# A nanobody at the loop and strand edge of an alpha/beta hydrolase

A histidine in a surface loop, able both to pack and to hydrogen-bond, marks this site on an alpha/beta fold hydrolase from Alteromonadales. The binder is a 119-residue nanobody. All structures here are models, and every effect on binding comes from computed scoring rather than experiment.

Target sequence: MSALGFKTPKLILLPGLDGTGKLFEPLVQHLPAHIDYEIYPLNQFSDAKQVDVANEIAERLGNQEVILFAESYSGRIAYALAQNSNLKIKHIIFAASFLQRPSPLSRYAYLTPLTLIKKNIIPVKLLNWALFGNQDHDSILTTLFMSTLKGVSNTTLRQRLKNIAQLNGPKQVISVPCTYIQATNDKLVPQHAIYLFQSLCKQLNIEKIEGGHFIAQSSPRKVAEIINKQIA

Starting nanobody: QVKLQESGGGLVQPGESLTLSCAVSVRLSDSSVNGWYRQAPGKQREMVASIDGDGNTYYLDSVKGRFTVSRDNTKNTVKLQMNSLKPEDTAIYYCNAGFKTITRNSAYWGQGTQVTVSS

Modelled complex:
């Protein structure tokens, strides 16, 4: 940091279910060079519940002024960080995220036969539609998703799915200013997931982007613009 | 520790030119991206120009055609040539450098240099 000059908060990127941060690659390619950022892969922390991961992240953050970008699964991690009054969180951006089980079916998602999914038996076009809301043009992103998923152990993935299955809606307000990026064609997280953020966030800015659940991957320029607005 | 030091600011009349220079304390490489930003009193900081390691440039619409950013990797300097200056260009101008790795971008700022265009 320049001692007497211009200072901006550091952007911390918290990944979704895969936990690797590799899915941030399209987004960070569109971030302006002036944005000081760091991806926090979840494998650097314990495989515990989101609140425990948040406690470990809090130690790493220390007294830095930060902006959190929490994709999907990491929304509940960012929520827990927001409750820690010792942290200097200036803003939280939630992308296609949830604070409780996103649907009744997610209670059983940890039973999914992950080995079979990793064998590429799902047609690419169907998988692309489910993940990105597109037909033909996101096969590169579907390949990135599948390669990323295969790089994470089934034990880790199943534990994270179990953590989602056990999420009950929190009750404490979020005093940190927030932005919610809502993917309008999200097949994995329902549109009503935003209602809990609206009830808990004292200040909430809502940004709607047309696309599927992995909105930072399919619309990286628009997501980067939203991030830059909060850092500038 | 990366340090950036701007120079070349000052007071000029409308229509005159200035060249801002930014000395960077470490080697500039193909993965480095450099920018010039400005902030007028009461306004948010805005990117004025940027240049990457391949020489690709970006300019704010209001300065396009009047300002030119350039980079000399052998001298570790970034320059902003500002021609046809207008009173609305009055601001503190900051040099910026970004240094990227796989999981991180480290961004550094200079202390700024004042440019004043009299009305």
């Amino acid at each position: 940091m320049s001692a007497l000059g211009f200072k901006t908060p550091k952007l911390i990127l918290l990944p979704g279910l895969d936990g690797t941060g590799k899915l941030f690659e399209p987004l960070v390619q569109h971030l302006p060079a002036h944005i000081d950022y760091e991806i926090y892969p979840l494998n650097q922390f314990s495989d515990a519940k989101q609140v425990d991961v948040a406690n470990e992240i809090a130690e790493r953050l220390g007294n830095q002024e930060v902006i959190l970008f929490a994709e999907s699964y990491s929304g509940r991690i960012a929520y827990a960080l927001a409750q820690n009054s010792n942290l200097k969180i200036k803003h939280i951006i939630f992308a296609a995220s949830f604070l409780q089980r996103p649907s009744p079916l997610s209670r059983y998602a940890y039973l999914t036969p992950l080995t079979l999914i990793k064998k590429n038996i799902i047609p690419v076009k169907l998988l692309n539609w489910a993940l990105f809301g597109n037909q033909d043009h996101d096969s590169i992103l579907t390949t990135l998703f599948m390669s990323t998923l295969k790089g994470v152990s089934n034990t880790t993935l199943r534990q994270r799915l179990k953590n989602i299955a056990q999420l009950n809606g929190p009750k404490q307000v979020i005093s940190v200013p927030c932005t919610y990026i809502q993917a309008t064609n999200d097949k994995l997280v329902p549109q009503h997931a935003i209602y809990l953020f609206q009830s808990l966030c004292k200040q909430l800015n809502i940004e709607k982007i047309e696309g599927g659940h992995f909105i930072a991957q399919s619309s990286p320029r628009k997501v980067a613009e939203i991030i830059n607005k909060q850092i500038a | 520790q990366v340090k950036l030091q701007e120079s070349g600011g000052g007071l000029v009349q409308p229509g005159e030119s200035l060249t801002l220079s930014c000395a960077v304390s470490v080697r500039l490489s193909d993965s480095s991206v450099n920018g010039w930003y400005r902030q007028a009193p009461g306004k948010q900081r805005e990117m004025v120009a940027s240049i990457d390691g391949d020489g690709n440039t970006y300019y704010l619409d209001s300065v396009k055609g009047r300002f030119t950013v350039s980079r000399d990797n052998t001298k570790n300097t970034v320059k902003l040539q500002m021609n046809s200056l207008k009173p609305e260009d009055t601001a503190i101008y900051y040099c910026n450098a970004g240094f990227k790795t796989i999981t991180r971008n480290s961004a550094y700022w200079g202390q700024g240099t004042q440019v004043t265009v009299s009305s």

Numbering is sequential along each chain, not by an antibody scheme. The histidine is target H34, and the nanobody's CDR3 runs alongside the target strand that follows it, Y37 to I39. Each step makes substitutions in the nanobody and is compared with the template, the best design so far.

## CDR3 beside the histidine loop

Step 1 is N105M. The asparagine hydrogen-bonds to the backbone of target A33 and I35, and both packs and pairs backbones with target Y37. The variant scores below the template and is dropped. It cannot be docked reliably, perhaps because methionine offers the loop's backbone no side-chain hydrogen-bond donor.

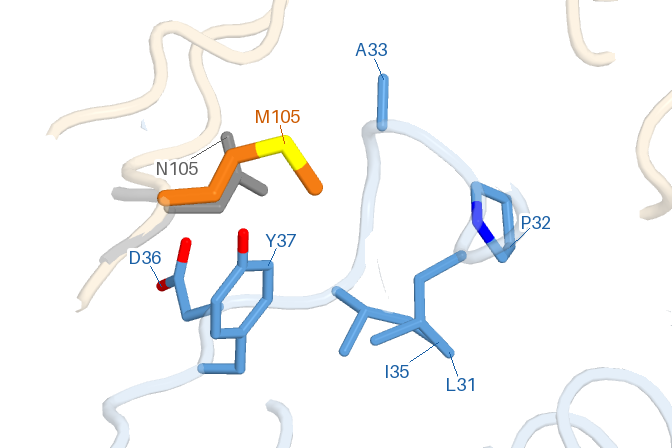
N105M near target A33, I35 and Y37, with the old side chain gray, the new one orange and target residues blue. Here and below, any dashes link polar atoms that lie close in one sampled model; some don't hold up in repeat predictions, and the text doesn't count them.

Step 2, A107V, enlarges an alanine resting on target H34 and D36. The predicted effect is strongly positive, and this design becomes the template. Valine keeps the same partners, probably filling the space better and favoring an extended backbone. The gain comes even though nanobody Y37 loses its hydrogen bond to H34 and nanobody N96 its packing there.

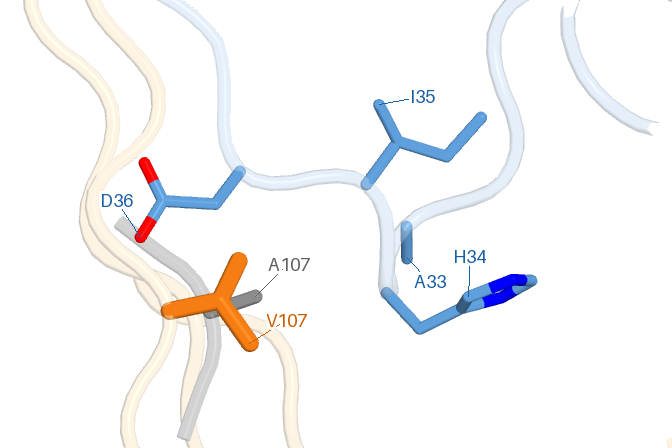
A107V beside target H34 and D36.

Step 3 pairs N105R, at the asparagine bonded to the loop's backbone, with S106N, at a serine that grazes target D36. The pair scores level with the template and is not kept. R105 bonds to the backbone of target L31, P32 and I35, apparently taking over the donor role, while N106 remains peripheral. Nanobody Y37 gains hydrogen bonds to H34.

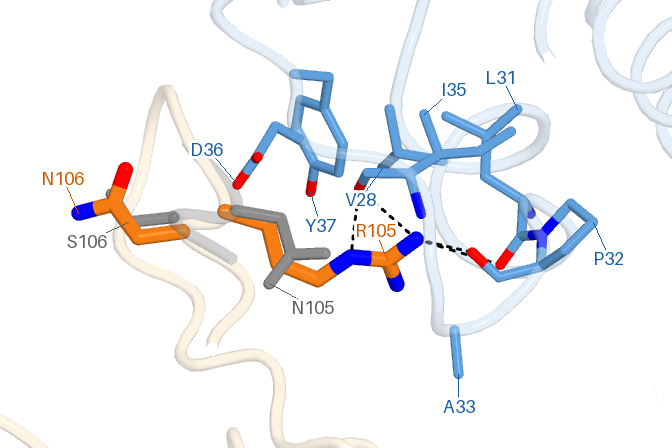
N105R and S106N near target L31, P32, I35 and D36.

## The strand edge and its flanks

Step 4 combines V33I in CDR1, where valine packs on target A33, with T103Y, where threonine pairs backbones with target I39. No clear change is predicted, so the template stands. I33 still meets A33, and Y103 preserves the pairing while laying its ring on target I39 and P41, without evident reward.

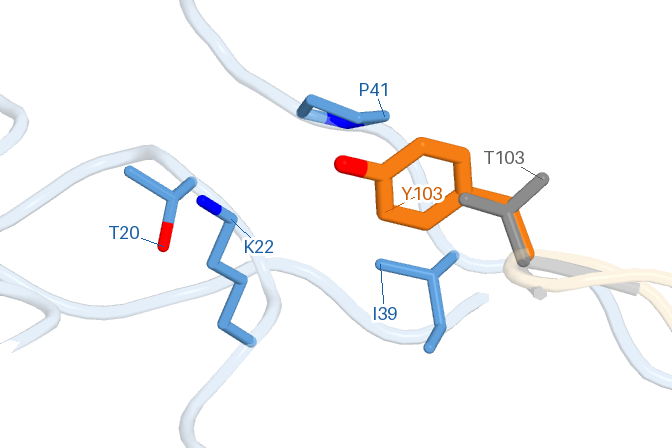
T103Y beside target I39 and P41.

Step 5 makes V33I alone, again at the contact with target A33. The predicted effect is neutral, and valine stays. Isoleucine only brushes A33, so its extra carbon seems to find little to hold.

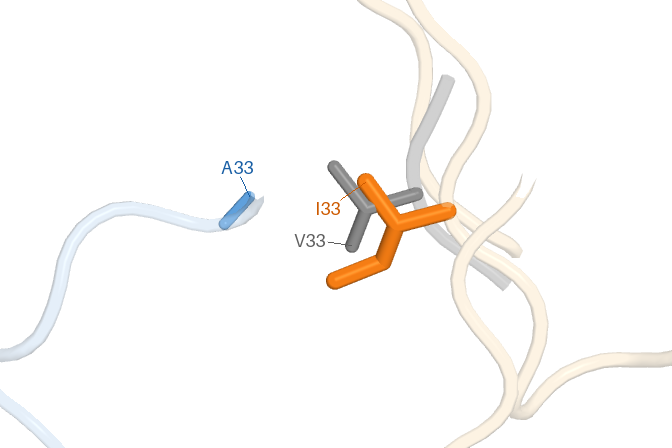
V33I opposite target A33.

In step 6, N105L replaces the asparagine bonded to the loop, and V107G the valine on target H34 and D36. The variant underperforms badly in silico and is discarded. No dependable binding mode emerges. Leucine lacks a side-chain donor and glycine has no side chain to pack, so either could be responsible.

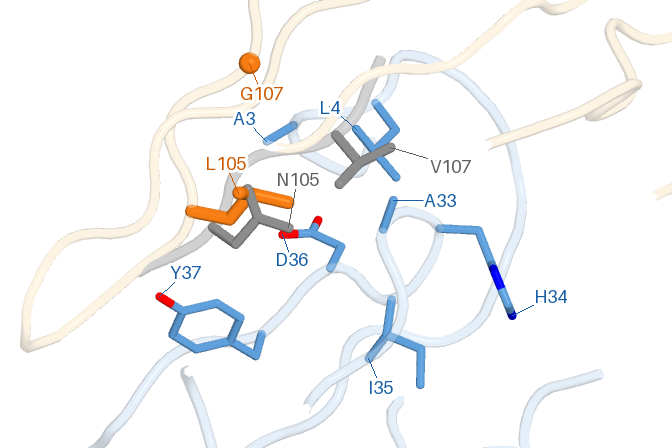
N105L and V107G along target A33 to Y37.

Step 7 introduces N96T and K100I. In the template, N96 lightly touches target H34, and K100 skims target V28 and Y37. The pair scores far below the template and is rejected. T96 has no lasting contact, I100 only grazes target Y37, and nanobody Y37 gains a bond to H34. These small shifts do not explain the drop, though losing the lysine's charge may matter.

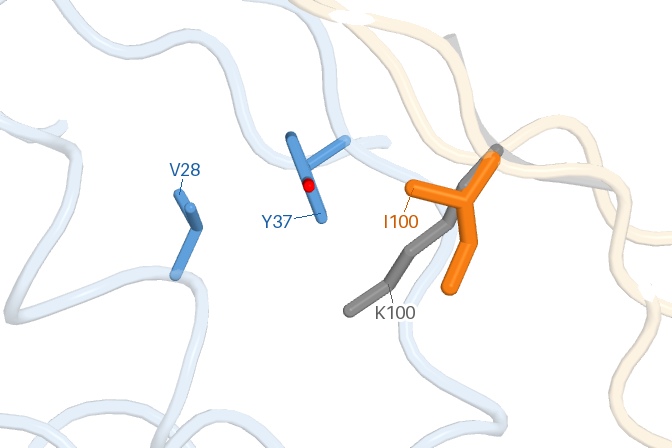
K100I near target V28 and Y37.

Step 8 makes T103I, at the backbone pairing with target I39, and V107I, over target H34 and D36. Together they are predicted to destabilize the complex greatly, and neither is retained. I103 keeps the pairing, and I107 additionally reaches target I35. Crowding at 107 is plausible, but its effect cannot be separated from that of T103I.

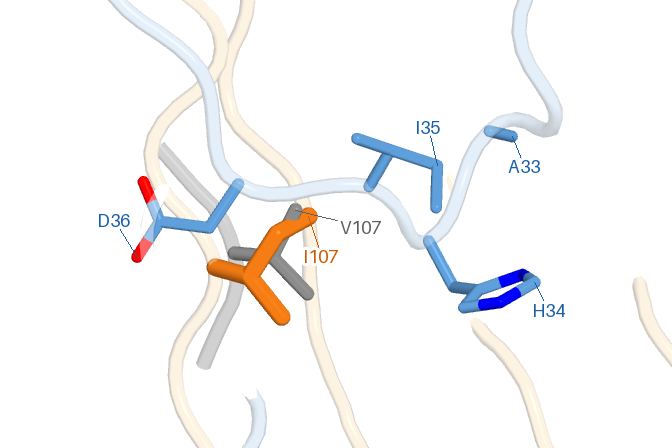
V107I against target H34, I35 and D36.

Step 9 joins V33I, T103Y, N105R and S106N, whose original residues meet target A33, I39, the loop's backbone and, faintly, D36. The combination outperforms the template in silico and replaces it. I33 packs on A33, Y103 covers I39 and P41, R105 bonds to the backbone of L31, P32 and I35, and N106 stays marginal. Nanobody Y37 bonds to both the side chain and backbone of H34. Each pair was neutral separately, so small benefits may add up, with no single substitution earning the credit.

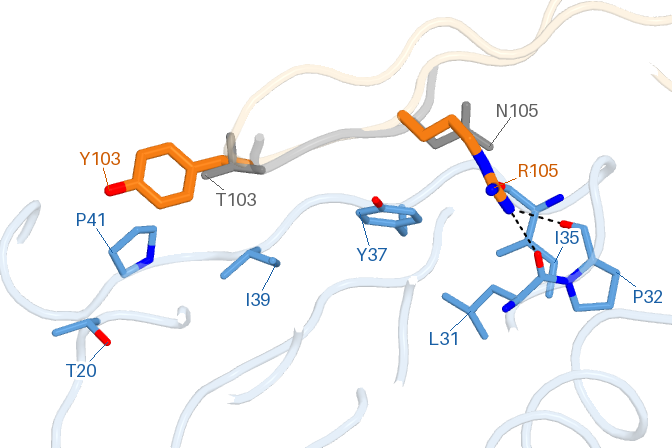
N105R and T103Y with target L31, P32, I35, I39 and P41.

Step 10 brings G35D, at a glycine just within reach of target A33, and R104T, at an arginine that packs on target E38 and forms a salt bridge with it. The predicted effect is sharply negative, and the template stays. The model finds no convincing placement. Threonine cannot supply the salt bridge, and aspartate may force a charge into a tight space.

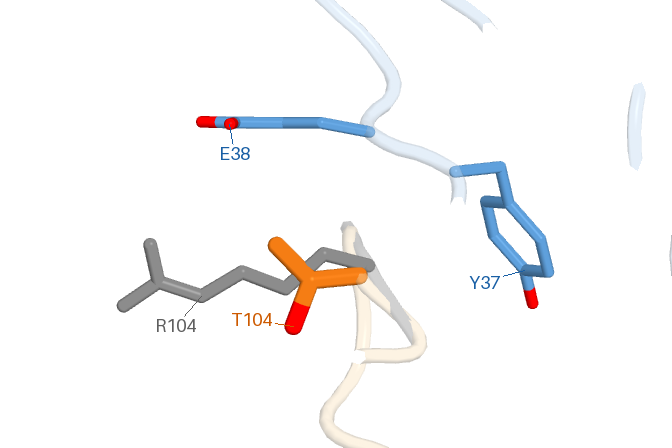
R104T near target Y37 and E38.

## The surface around target A33 and H34

Step 11 combines S50Y, at a CDR2 serine in glancing contact with target A33, and R105N, which reverts the arginine bonded to target L31, P32 and I35. The variant scores below the template and is set aside. Y50 packs on A33, and N105 resumes its earlier bonds. However, nanobody Y37 loses both bonds to H34 and nanobody R104 approaches the like-charged target R60, either of which may contribute.

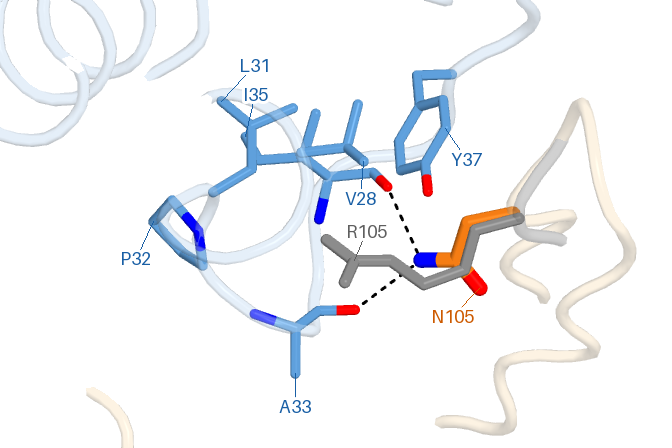
R105N near target L31, P32, A33 and I35.

Step 12 makes I33T, on target A33, and V107P. In this template V107 packs on target H34 and D36 and also bonds to D36 through its backbone. The pair underperforms heavily in silico and is not adopted. Both positions keep their packing, and nanobody M47, Y94 and N96 gain contacts, but the backbone bond to D36 disappears.

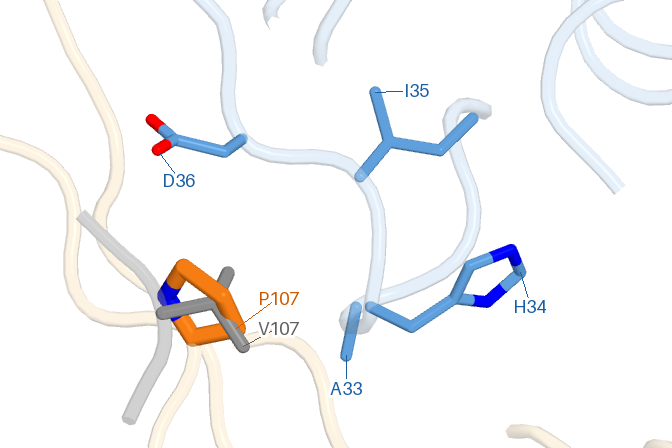
V107P near target H34 and D36.

Step 13 isolates V107P, replacing the same valine on target H34 and D36. It scores far below the template, so valine remains. Proline alone is therefore enough for a large predicted loss, probably because it has no backbone NH to donate and constrains the chain. The bond to D36 vanishes, as does that from nanobody R105 to target I35.

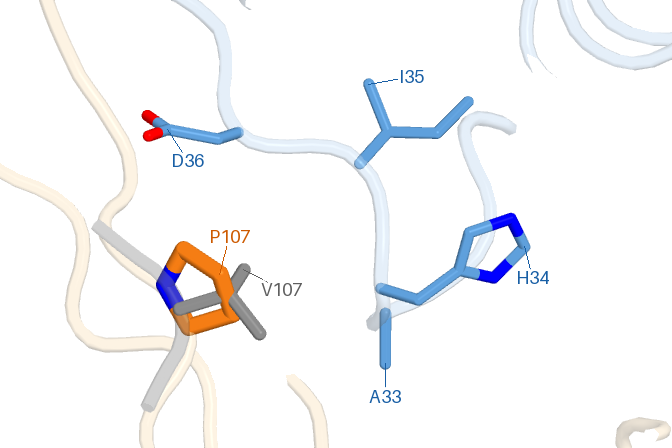
V107P with target H34, I35 and D36.

Step 14, S50P, changes the serine that skims target A33. It is predicted to destabilize the complex and is left behind. P50 makes no persistent contact, and although nanobody R105 now packs on A33, nanobody Y37 loses a bond to H34. Proline may distort the supporting nanobody strand.

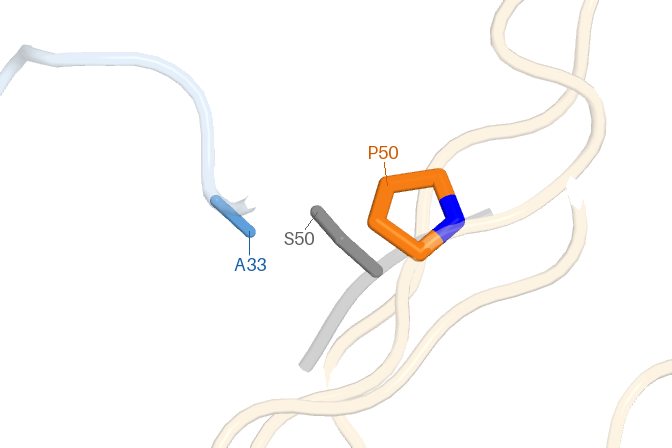
S50P near target A33.

Step 15 introduces N96Y and I102F, at residues in faint contact with target A33 and H34, and with target I39, respectively. The predicted effect is strongly negative, and both are dropped. Y96 packs on A33, F102 only grazes target K22, and nanobody Y37 loses its bond to the H34 backbone. The added bulk may disturb the fit, though neither ring can be singled out.

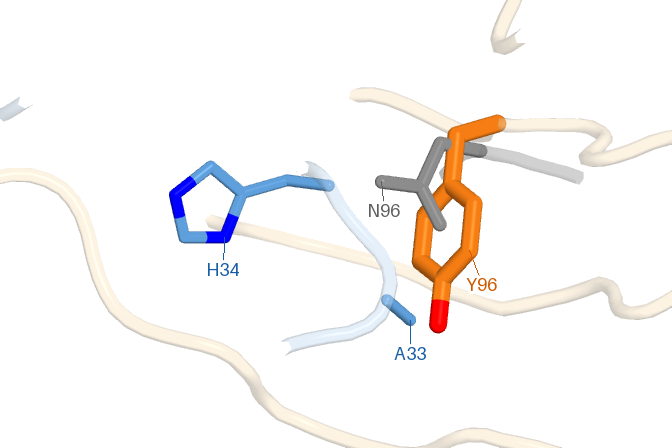
N96Y beside target A33 and H34.

## The target helix and outer CDR1

Step 16 pairs S31N, at a serine with no regular target contact, and K100R, at a lysine now salt-bridged to target E25. The design scores above the template and takes its place. N31 stays clear of the target, while R100 keeps the salt bridge and adds a hydrogen bond to target Y37. Arginine's multiple donors are the likelier cause, although K100R is not tested alone.

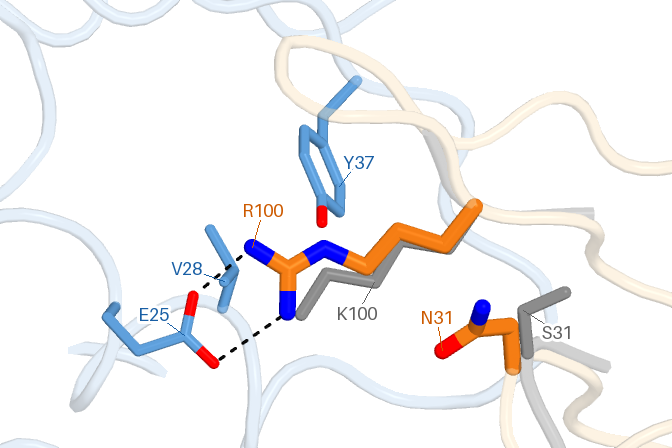
K100R and S31N, shown with target E25, V28 and Y37.

Step 17, S29T, alters a CDR1 serine that lies off the interface. The variant scores about even with the template and is not carried forward. Threonine likewise finds no steady partner, which suggests that this position contributes little.

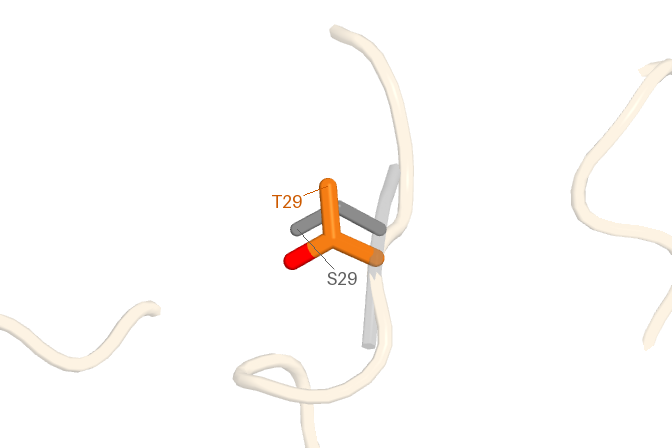
S29T, with no target residue close enough to be drawn.

## What the site favors

The best design is that of step 16, carrying S31N, V33I, K100R, T103Y, N105R, S106N and A107V. It scores far above the start, and its interface is confidently predicted.

Final nanobody: QVKLQESGGGLVQPGESLTLSCAVSVRLSDNSINGWYRQAPGKQREMVASIDGDGNTYYLDSVKGRFTVSRDNTKNTVKLQMNSLKPEDTAIYYCNAGFRTIYRRNVYWGQGTQVTVSS

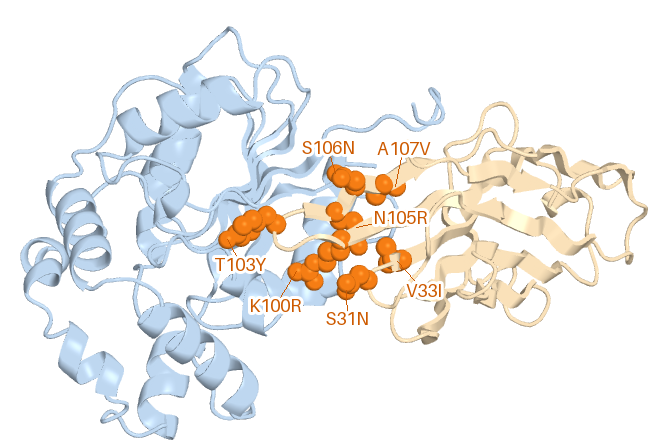
The final complex, with the target pale blue, the nanobody pale orange and the changed side chains as orange spheres.

The predictions favor a CDR3 that pairs with the target's strand edge through the backbones of positions 103 and 105. Position 107 suits valine, compact and branched, against target H34 and D36. Position 105 suits a donor for the loop's backbone, with arginine in the best combination. Arginines at 100 and 104 complement target E25 and E38, while Y103 covers target I39 and P41. Nanobody framework residues Y37, R45, Y94 and W109 complete the surface around target H34 and F6.

The models argue against proline at 107 or 50 and methionine at 105. Less certainly, because these changes come only in pairs, they disfavor leucine at 105, glycine or isoleucine at 107, replacing N96, and removing the positive charge at 100 or 104.